Mutating a minibinder against a Peptococcus anti-sigma regulatory factor

The target is an anti-sigma regulatory factor, a Ser/Thr protein kinase, from Peptococcus. The site is mostly helical, with target I9 and S13 on one side, L38, Y41 and E42 in the middle, and R98, Y101 and L102 on the other side, next to a loop residue, T93.

Target sequence: MTAMQLYDIQDISPCIQRVMAAPQLAHACPERLNDLKLCLYELLGNALLHTTGKVILTCRFEADSVRISVRQTGAWQGEAIDGCAHCLEAGLTDENGRGLYLVRCLSDEFQYLKGSQDMRIRIQLV

Starting binder, 91 residues: NEVEELREKWLNFRLEAHEIAFTLIVSDGKGDKKEELKKLKERVEEIKKENEPDNEIVIEIKEYQVLYVERLIKILEKEEEEEEEREREEQ

Backbone model:
Amino acid sequence: MTAMQLYDIQDISPCIQRVMAAPQLAHACPERLNDLKLCLYELLGNALLHTTGKVILTCRFEADSVRISVRQTGAWQGEAIDGCAHCLEAGLTDENGRGLYLVRCLSDEFQYLKGSQDMRIRIQLV
Amino acid sequence: NEVEELREKWLNFRLEAHEIAFTLIVSDGKGDKKEELKKLKERVEEIKKENEPDNEIVIEIKEYQVLYVERLIKILEKEEEEEEEREREEQ
């Protein structure tokens, strides 16, 4: 399990590079690796744009998937991150729901823990 | 200031990508999805042809922009295929 702290947008690329260099990804499908990379950009960007605190990225590598957690530690100042279908529907006419559409399409599991401001996904790699 | 420059490029790119996604979701079949897909494909080609400065961060942002738009196009094309198949089976 790998945990990293991010404070600013400039931390995103180095953080993603460390995740993508993990030896556990050596046999993953290239298209799914691109999907993972894209989801990381979206989740980290969304969290860093809408929090006053640091962002904590946690990666847990499983045999054929990876689990990602992005937690916000400051006051949230952006759109709702409810991960259920209602979140997408609620956001059709306002900005709060549309930022994570692609992440929901690409992930195999998508969960938002509102009380702890923790966005969790699982991406099947094979 | 390099940090502020990167932040602004990231924000501008995210705003563009999210606006494209939002437009297609809100269109709800009333707009011409085929025309919007054509615009996205043209936008990707424009991005790929732009000269890149020697700044590693800007290059990575451009890669993210291309990756986002190309993946969105694939999702929307799959949705169009499924809609067309459903309509064919109803006939």

The binder meets this surface with its helices 1 and 3. Each step mutates the working design, meaning the best one so far, and is compared with it. Structures and binding changes alike are computed and scored, with nothing measured in the lab.

Step 1. V26A + E79D leaves predicted binding essentially unchanged and is not kept. Binder position 26, on helix 1, has no lasting target contact with either side chain. On helix 3, E79 hydrogen bonds to target Y101, and the shorter aspartate loses that bond, which therefore seems dispensable.

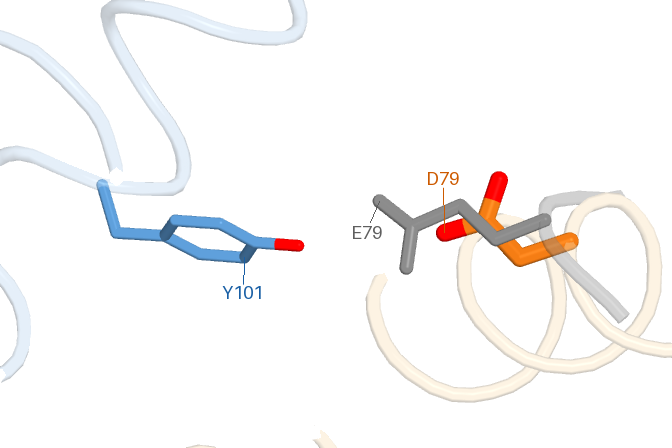
E79D near target Y101, with the old side chain in gray, the new one in orange and target residues in blue. Each close-up shows one of several predicted models, with close polar atoms joined by dashes; the discussion ignores those that don't recur across predictions.

Step 2. E60H + L67S is predicted to be very damaging and is dropped. Both positions are on helix 3, where E60 hydrogen bonds to target S13 and Q17, and L67 rests against target N34 and L38. The variant cannot be placed reliably, so its contacts are unknown. A small, polar serine would plausibly cover L38 poorly, but the two effects cannot be separated.

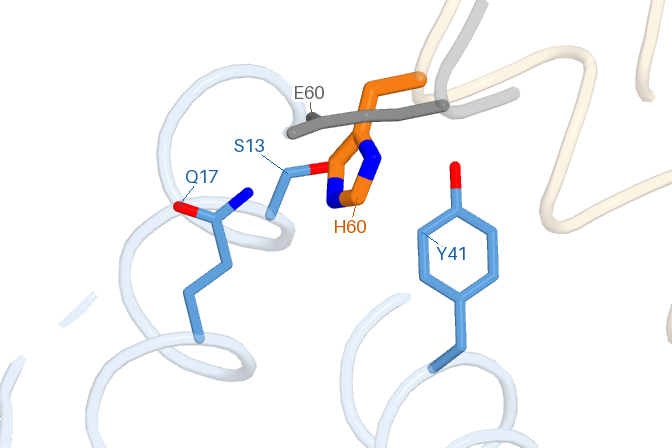
E60H with target S13, Q17 and Y41.

Step 3. V3I + R14K + E60K is inferior by the score, so the starting design stays. On helix 1, I3 adds target D8 to the existing Q10 contact, and K14 preserves arginine's salt bridge to target E42. K60 reverses a charge and still touches target S13, but without either of glutamate's hydrogen bonds. That is the most visible cost, though the lysine at 14 may contribute.

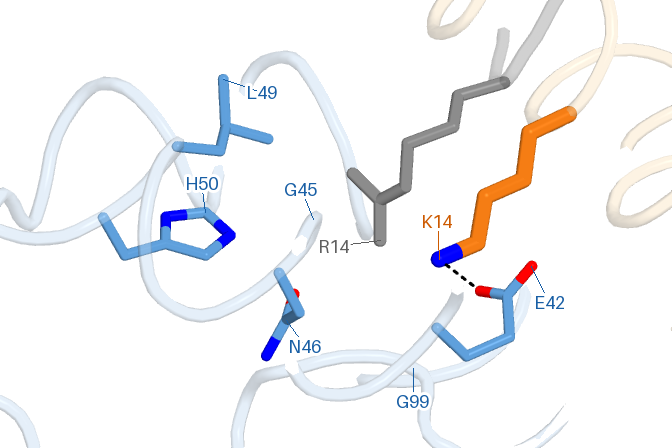
R14K among target E42, G45, N46 and L49.

Step 4. R14Y + Y64G gives a large predicted loss and is discarded. Binder R14 forms a salt bridge with target E42, while Y64, on helix 3, hydrogen bonds to the same glutamate and lies against target L38 and Y41. No dependable binding mode emerges for the variant. Tyrosine has no positive charge and glycine has no side chain, so the center of the site probably loses both charge pairing and packing.

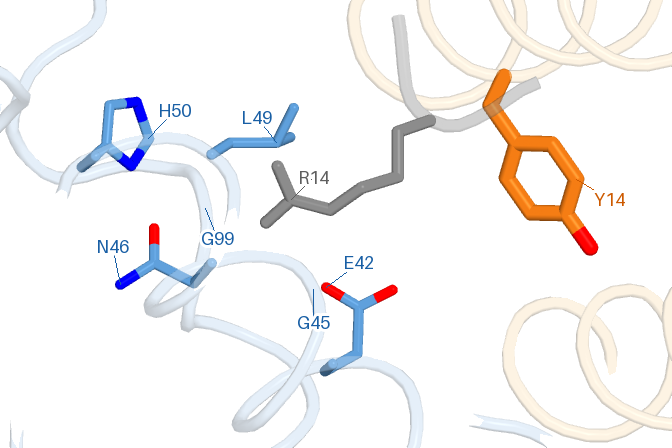
R14Y laid onto the earlier design's pose, near target E42, N46 and L49.

Step 5. H18R + L67I is expected to hurt badly and is not carried forward. H18, on helix 1, hydrogen bonds to target E42 and sits against G99, while binder L67 covers target N34 and L38. The new complex is too uncertain to read. Arginine may be too long for the space over G99, or the beta-branched isoleucine may fit poorly where leucine sits.

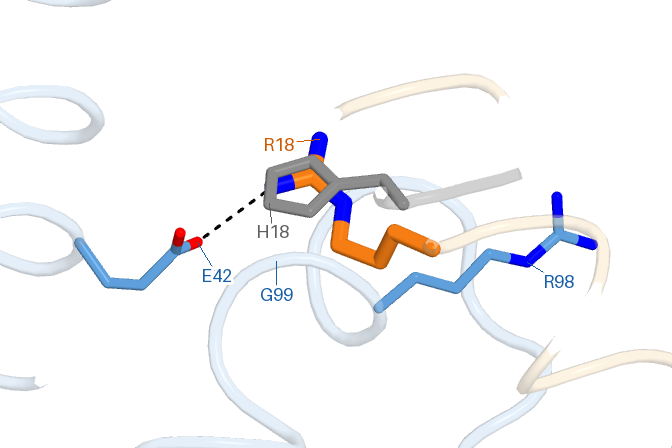
H18R with target E42, R98 and G99.

Step 6. L67M + Y68F is predicted to bind better and becomes the working design. M67 keeps target L38 and lets go of N34. Its helix 3 neighbor F68 keeps target E42 and L102 but leaves L38. Flexible methionine and a ring without a hydroxyl may suit this leucine-rich patch, although neither is tested alone. The gain comes even as the hydrogen bonds from binder E60 to target Q17 and from binder E79 to target Y101 disappear.

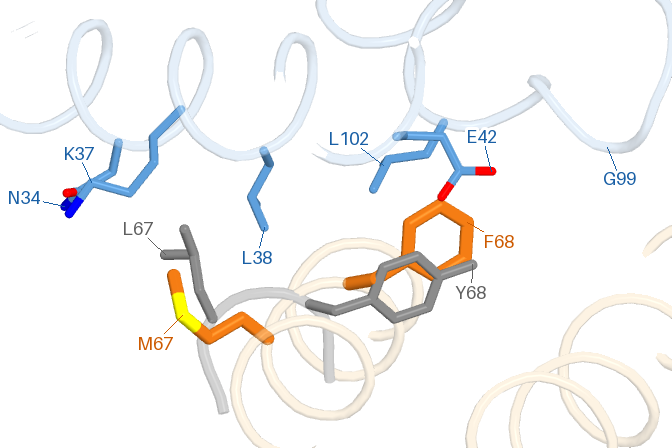
L67M + Y68F with target N34, L38, E42 and L102.

Step 7. R14K + Y64M is predicted to bind worse and is set aside. K14 holds the salt bridge to target E42 and adds a hydrogen bond to N46. M64 touches target K37 and Y41, just as tyrosine does in the working design. Elsewhere, binder L6 loses target Q10, but the contacts offer no clear explanation. Both lysine variants so far fall behind, hinting that charge alone is not enough at 14.

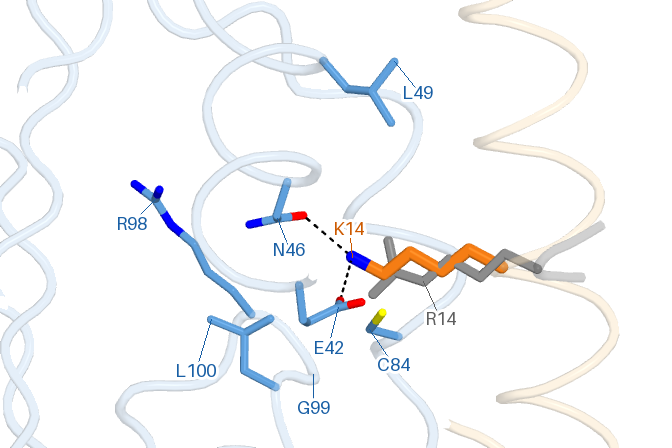
R14K with target E42, N46 and L49.

Step 8. L40A + E56P is superior by the score and is adopted. Neither binder position, 40 on helix 2 or 56 on helix 3, makes a stable target contact before or after. A salt bridge does appear between binder E19 and target R98. Any benefit is presumably indirect: a smaller side chain could let the helices settle differently, and proline could stiffen the backbone near the beginning of helix 3.

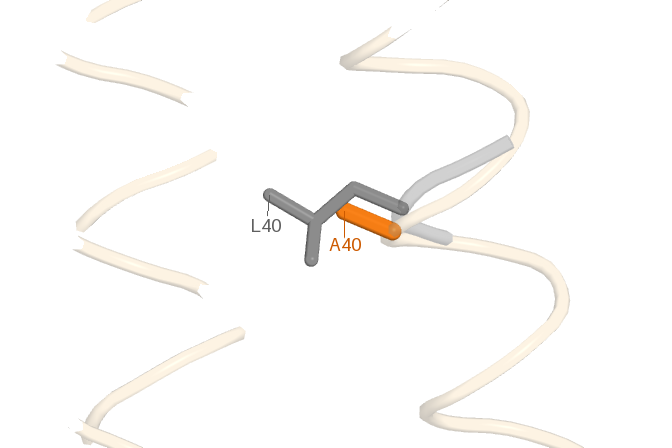
L40A, with no target residue close enough to be drawn.

Step 9. I25F + E60R + Y64F brings a predicted loss, and the working design stands. On helix 1, I25 leans on target Y101, a contact phenylalanine fails to keep. R60 only grazes target S13, where glutamate makes a hydrogen bond. F64 retains target K37 and Y41 and adds I16. The E19 salt bridge to target R98 also goes, as does binder L6's contact with target Q10, so several losses may outweigh the extra packing.

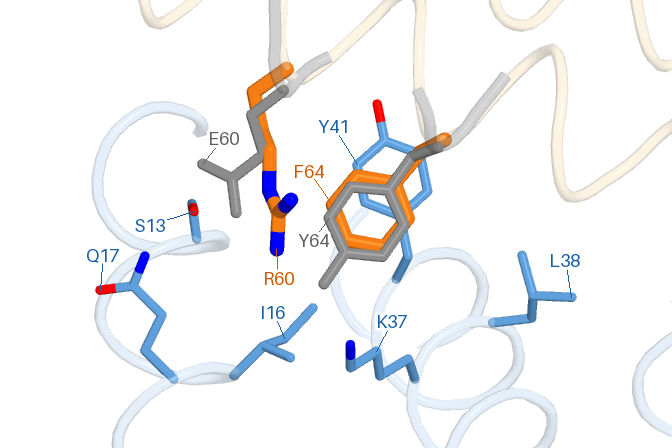
E60R + Y64F with target S13, I16, K37 and Y41.

Step 10. V3I + F68N is far inferior by the score and is rejected. Position 3 trades a glancing contact with target Q10 for one with D8. F68 lies across target E42, G99 and L102, whereas N68 hydrogen bonds to E42 and keeps L102 but leaves G99. Losing the ring is the likelier cause, since a small amide cannot cover the same surface, even with a new hydrogen bond.

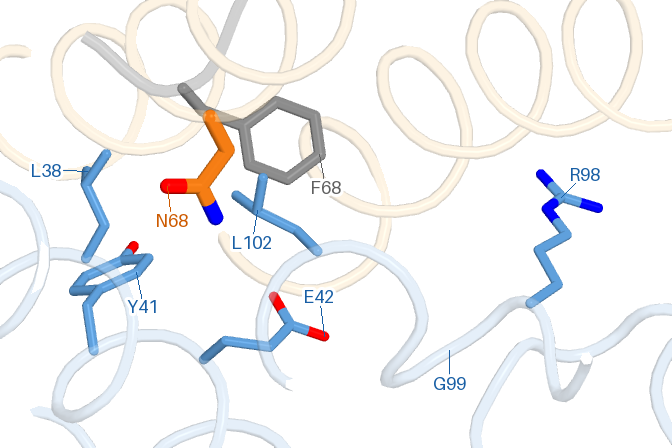
F68N with target E42, G99 and L102.

Step 11. E19Y + Q65M + R71P is predicted to be severely damaging and is not kept. E19, on helix 1, pairs with target R98, and Q65, on helix 3, just brushes target Y41. Further along that helix, R71 forms salt bridges with target E31 and D35 and lies against L38 and L106. The variant has no trustworthy placement. It removes charged partners on both helices, and proline may also kink helix 3.

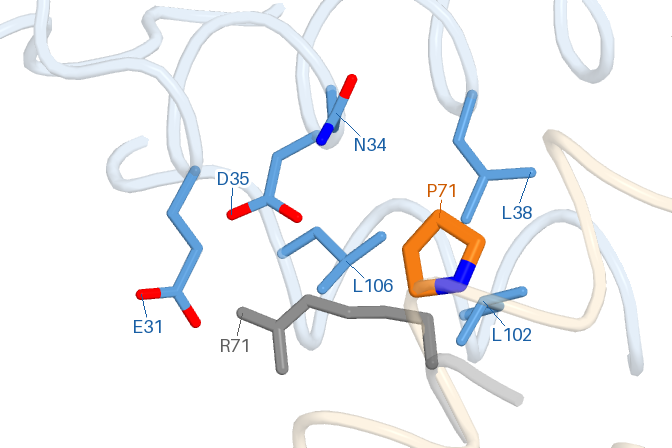
R71P with target E31, D35, L38 and L106.

Step 12. I61A + Y64M + K74Q, all on helix 3, is predicted to be advantageous and becomes the working design. Position 61 only skims target Y41 either way. M64 adds target L38 to K37 and Y41, while Q74 gives up lysine's salt bridge to target E31. Binder L11 gains target L49 and binder I57 gains target I9 and Q10, though the L6 and F68 contacts with target Q10 and E42, respectively, fade. The binder may be seating itself differently. Y64M is also part of the predicted loss in step 7, so its value may depend on the accompanying mutations.

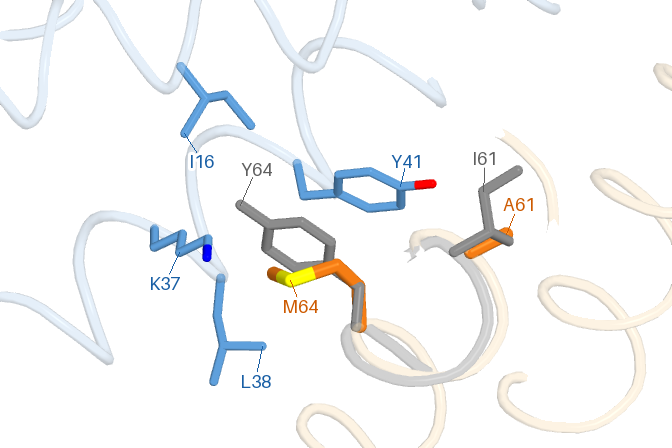
I61A + Y64M with target K37, L38 and Y41.

Step 13. F22L + V26Y is predicted to be tolerated, with no real gain, and is not adopted. On helix 1, F22 covers target L92 and R98, but leucine reaches only R98. One turn along, Y26 picks up L92, which valine does not contact. One mutation may be compensating for the other.

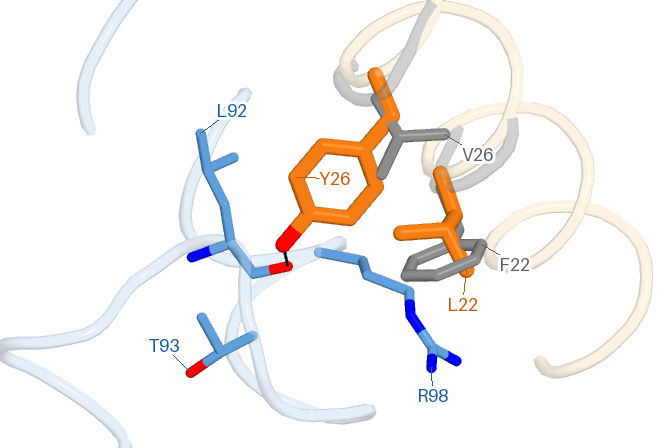
F22L + V26Y with target L92, T93 and R98.

Step 14. I57T + E60H + I75V comes out about level by the score, so the working design stays. Along helix 3, T57 keeps target I9 but loses Q10. H60 still rests on target S13 and Y41, without glutamate's hydrogen bond, and V75 settles against target C105, which isoleucine only skims. Histidine is acceptable here, which points toward L67S as the main problem in step 2, though the background has changed.

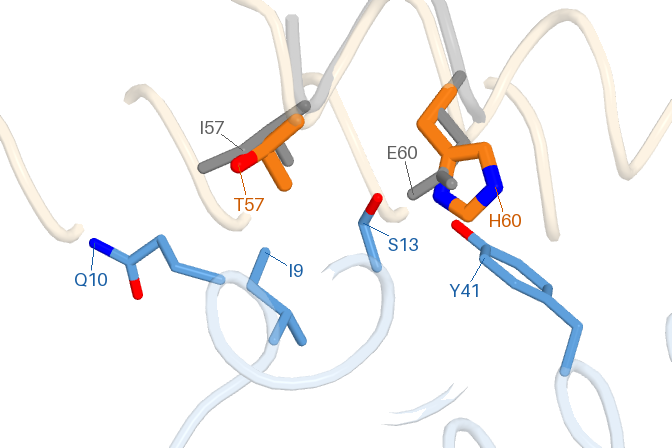
I57T + E60H with target I9, Q10, S13 and Y41.

Step 15. V44L + E60H + I75V is expected to hurt and is dropped. H60 and V75 make the same contacts as in step 14, and position 44, on helix 2, stays clear of the target. Binder H18 loses a hydrogen bond to the target E95 backbone and binder I57 loses target I9, while M67 and F68 regain target N34 and E42, respectively. The larger leucine might shift the binder's helices, but I57T is also absent this time, so the comparison is not clean.

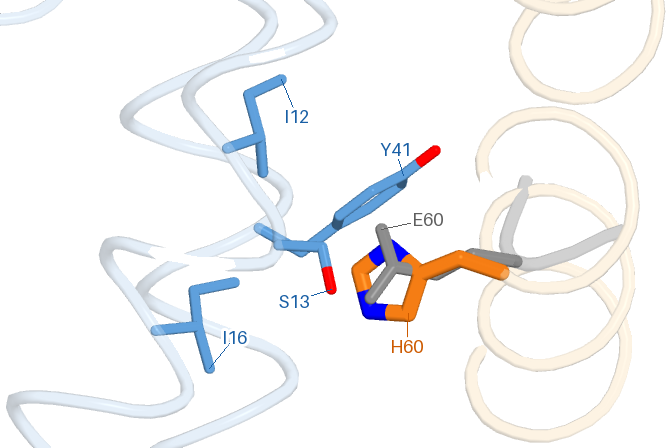
E60H with target I12, S13, I16 and Y41.

Step 16. R14K + F22L + L72F is predicted to bind worse and is discarded. K14 keeps the target E42 salt bridge but loses arginine's packing against G45 and L49. L22 gives up target L92, this time with no Y26 to replace it. On helix 3, F72 touches target Y101 and L102 just as leucine does. Binder H18 and E19 both lose target R98, so a looser hold by helix 1 is a reasonable explanation.

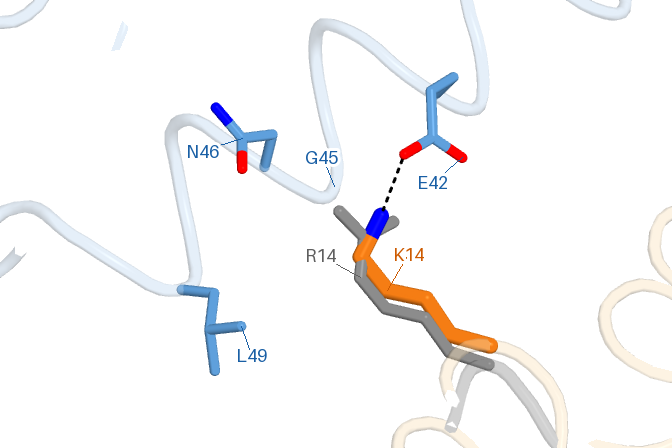
R14K with target E42, G45, N46 and L49.

Step 17. W10Q + E60N + F68Y is inferior by the score and is not carried forward. On helix 1, W10 spans target I9, G45 and L49 and hydrogen bonds to Y41. Glutamine reaches only I9, adding a hydrogen bond to its backbone. N60 keeps the bond to target S13 but leaves Y41. Y68 keeps target L102, swaps G99 for E42 and hydrogen bonds to the R98 backbone. The new polar contacts apparently cannot make up for lost packing, most visibly that of the tryptophan.

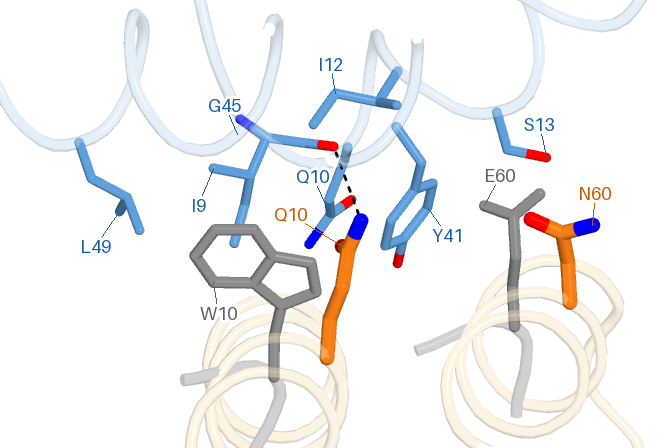
W10Q + E60N with target I9, S13, Y41, G45 and L49.

Step 18. A21G + I75V makes little predicted difference and is not kept. On helix 1, glycine removes alanine's faint contact with target R98, while V75 again meets target C105. Binder H18 loses its bond to the target E95 backbone at no evident cost, so that bond may matter little by itself.

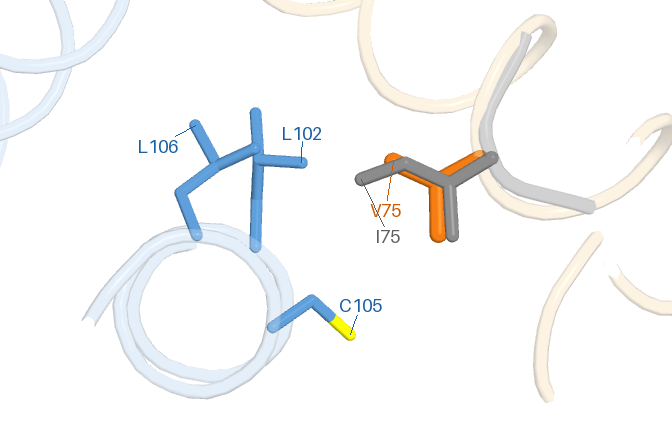
I75V with target L102, C105 and L106.

The best design overall is the one from step 12, carrying L40A + E56P + I61A + Y64M + L67M + Y68F + K74Q. It is predicted to bind far better than the start, with a confidently modelled interface.

Final binder: NEVEELREKWLNFRLEAHEIAFTLIVSDGKGDKKEELKKAKERVEEIKKENEPDNPIVIEAKEMQVMFVERLIQILEKEEEEEEEREREEQ

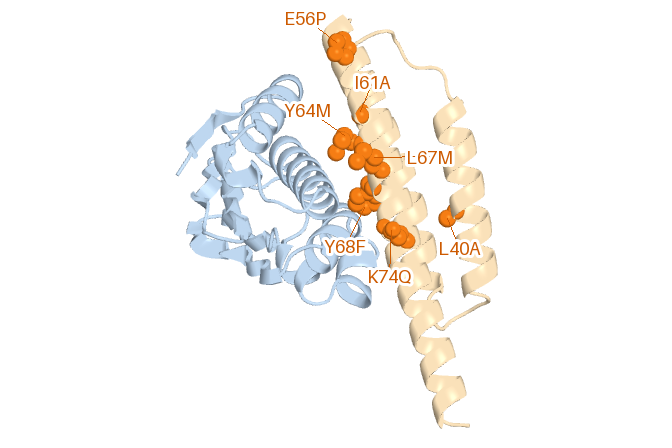
The whole final complex, with the target in pale blue, the binder in pale orange and side chains that differ from the start as orange spheres.

So what does this target want? Mutations come in groups throughout, so the preferences at single positions are inferences. On binder helix 1, the predictions favor a large aromatic, W10, over target I9, G45 and L49, with R14 and H18 both engaging target E42. Every variant replacing R14 is predicted to bind worse, even when lysine preserves the salt bridge. Binder E19 supplies an acid for target R98, and hydrophobic F22 and I25 cover target L92 and Y101.

On helix 3, the predictions favor nonpolar side chains over the target's leucines: M64 and M67 at L38, F68 at G99 and L102, and L72 at Y101 and L102. Binder R71 suits its mixed surroundings, pairing with target D35 while lying along L38, L102 and L106, despite the nearby positive charge of target R32. Glutamate fits position 60 beside target S13, and histidine can be tolerated there. Binder positions 21, 26, 75 and 79 look more forgiving.

The predictions argue against lysine or arginine at binder position 60, glycine at 64, proline at 71, and smaller polar side chains at 10, 67 or 68. At this site, they tend to favor keeping nonpolar surface covered over trading that coverage for another hydrogen bond.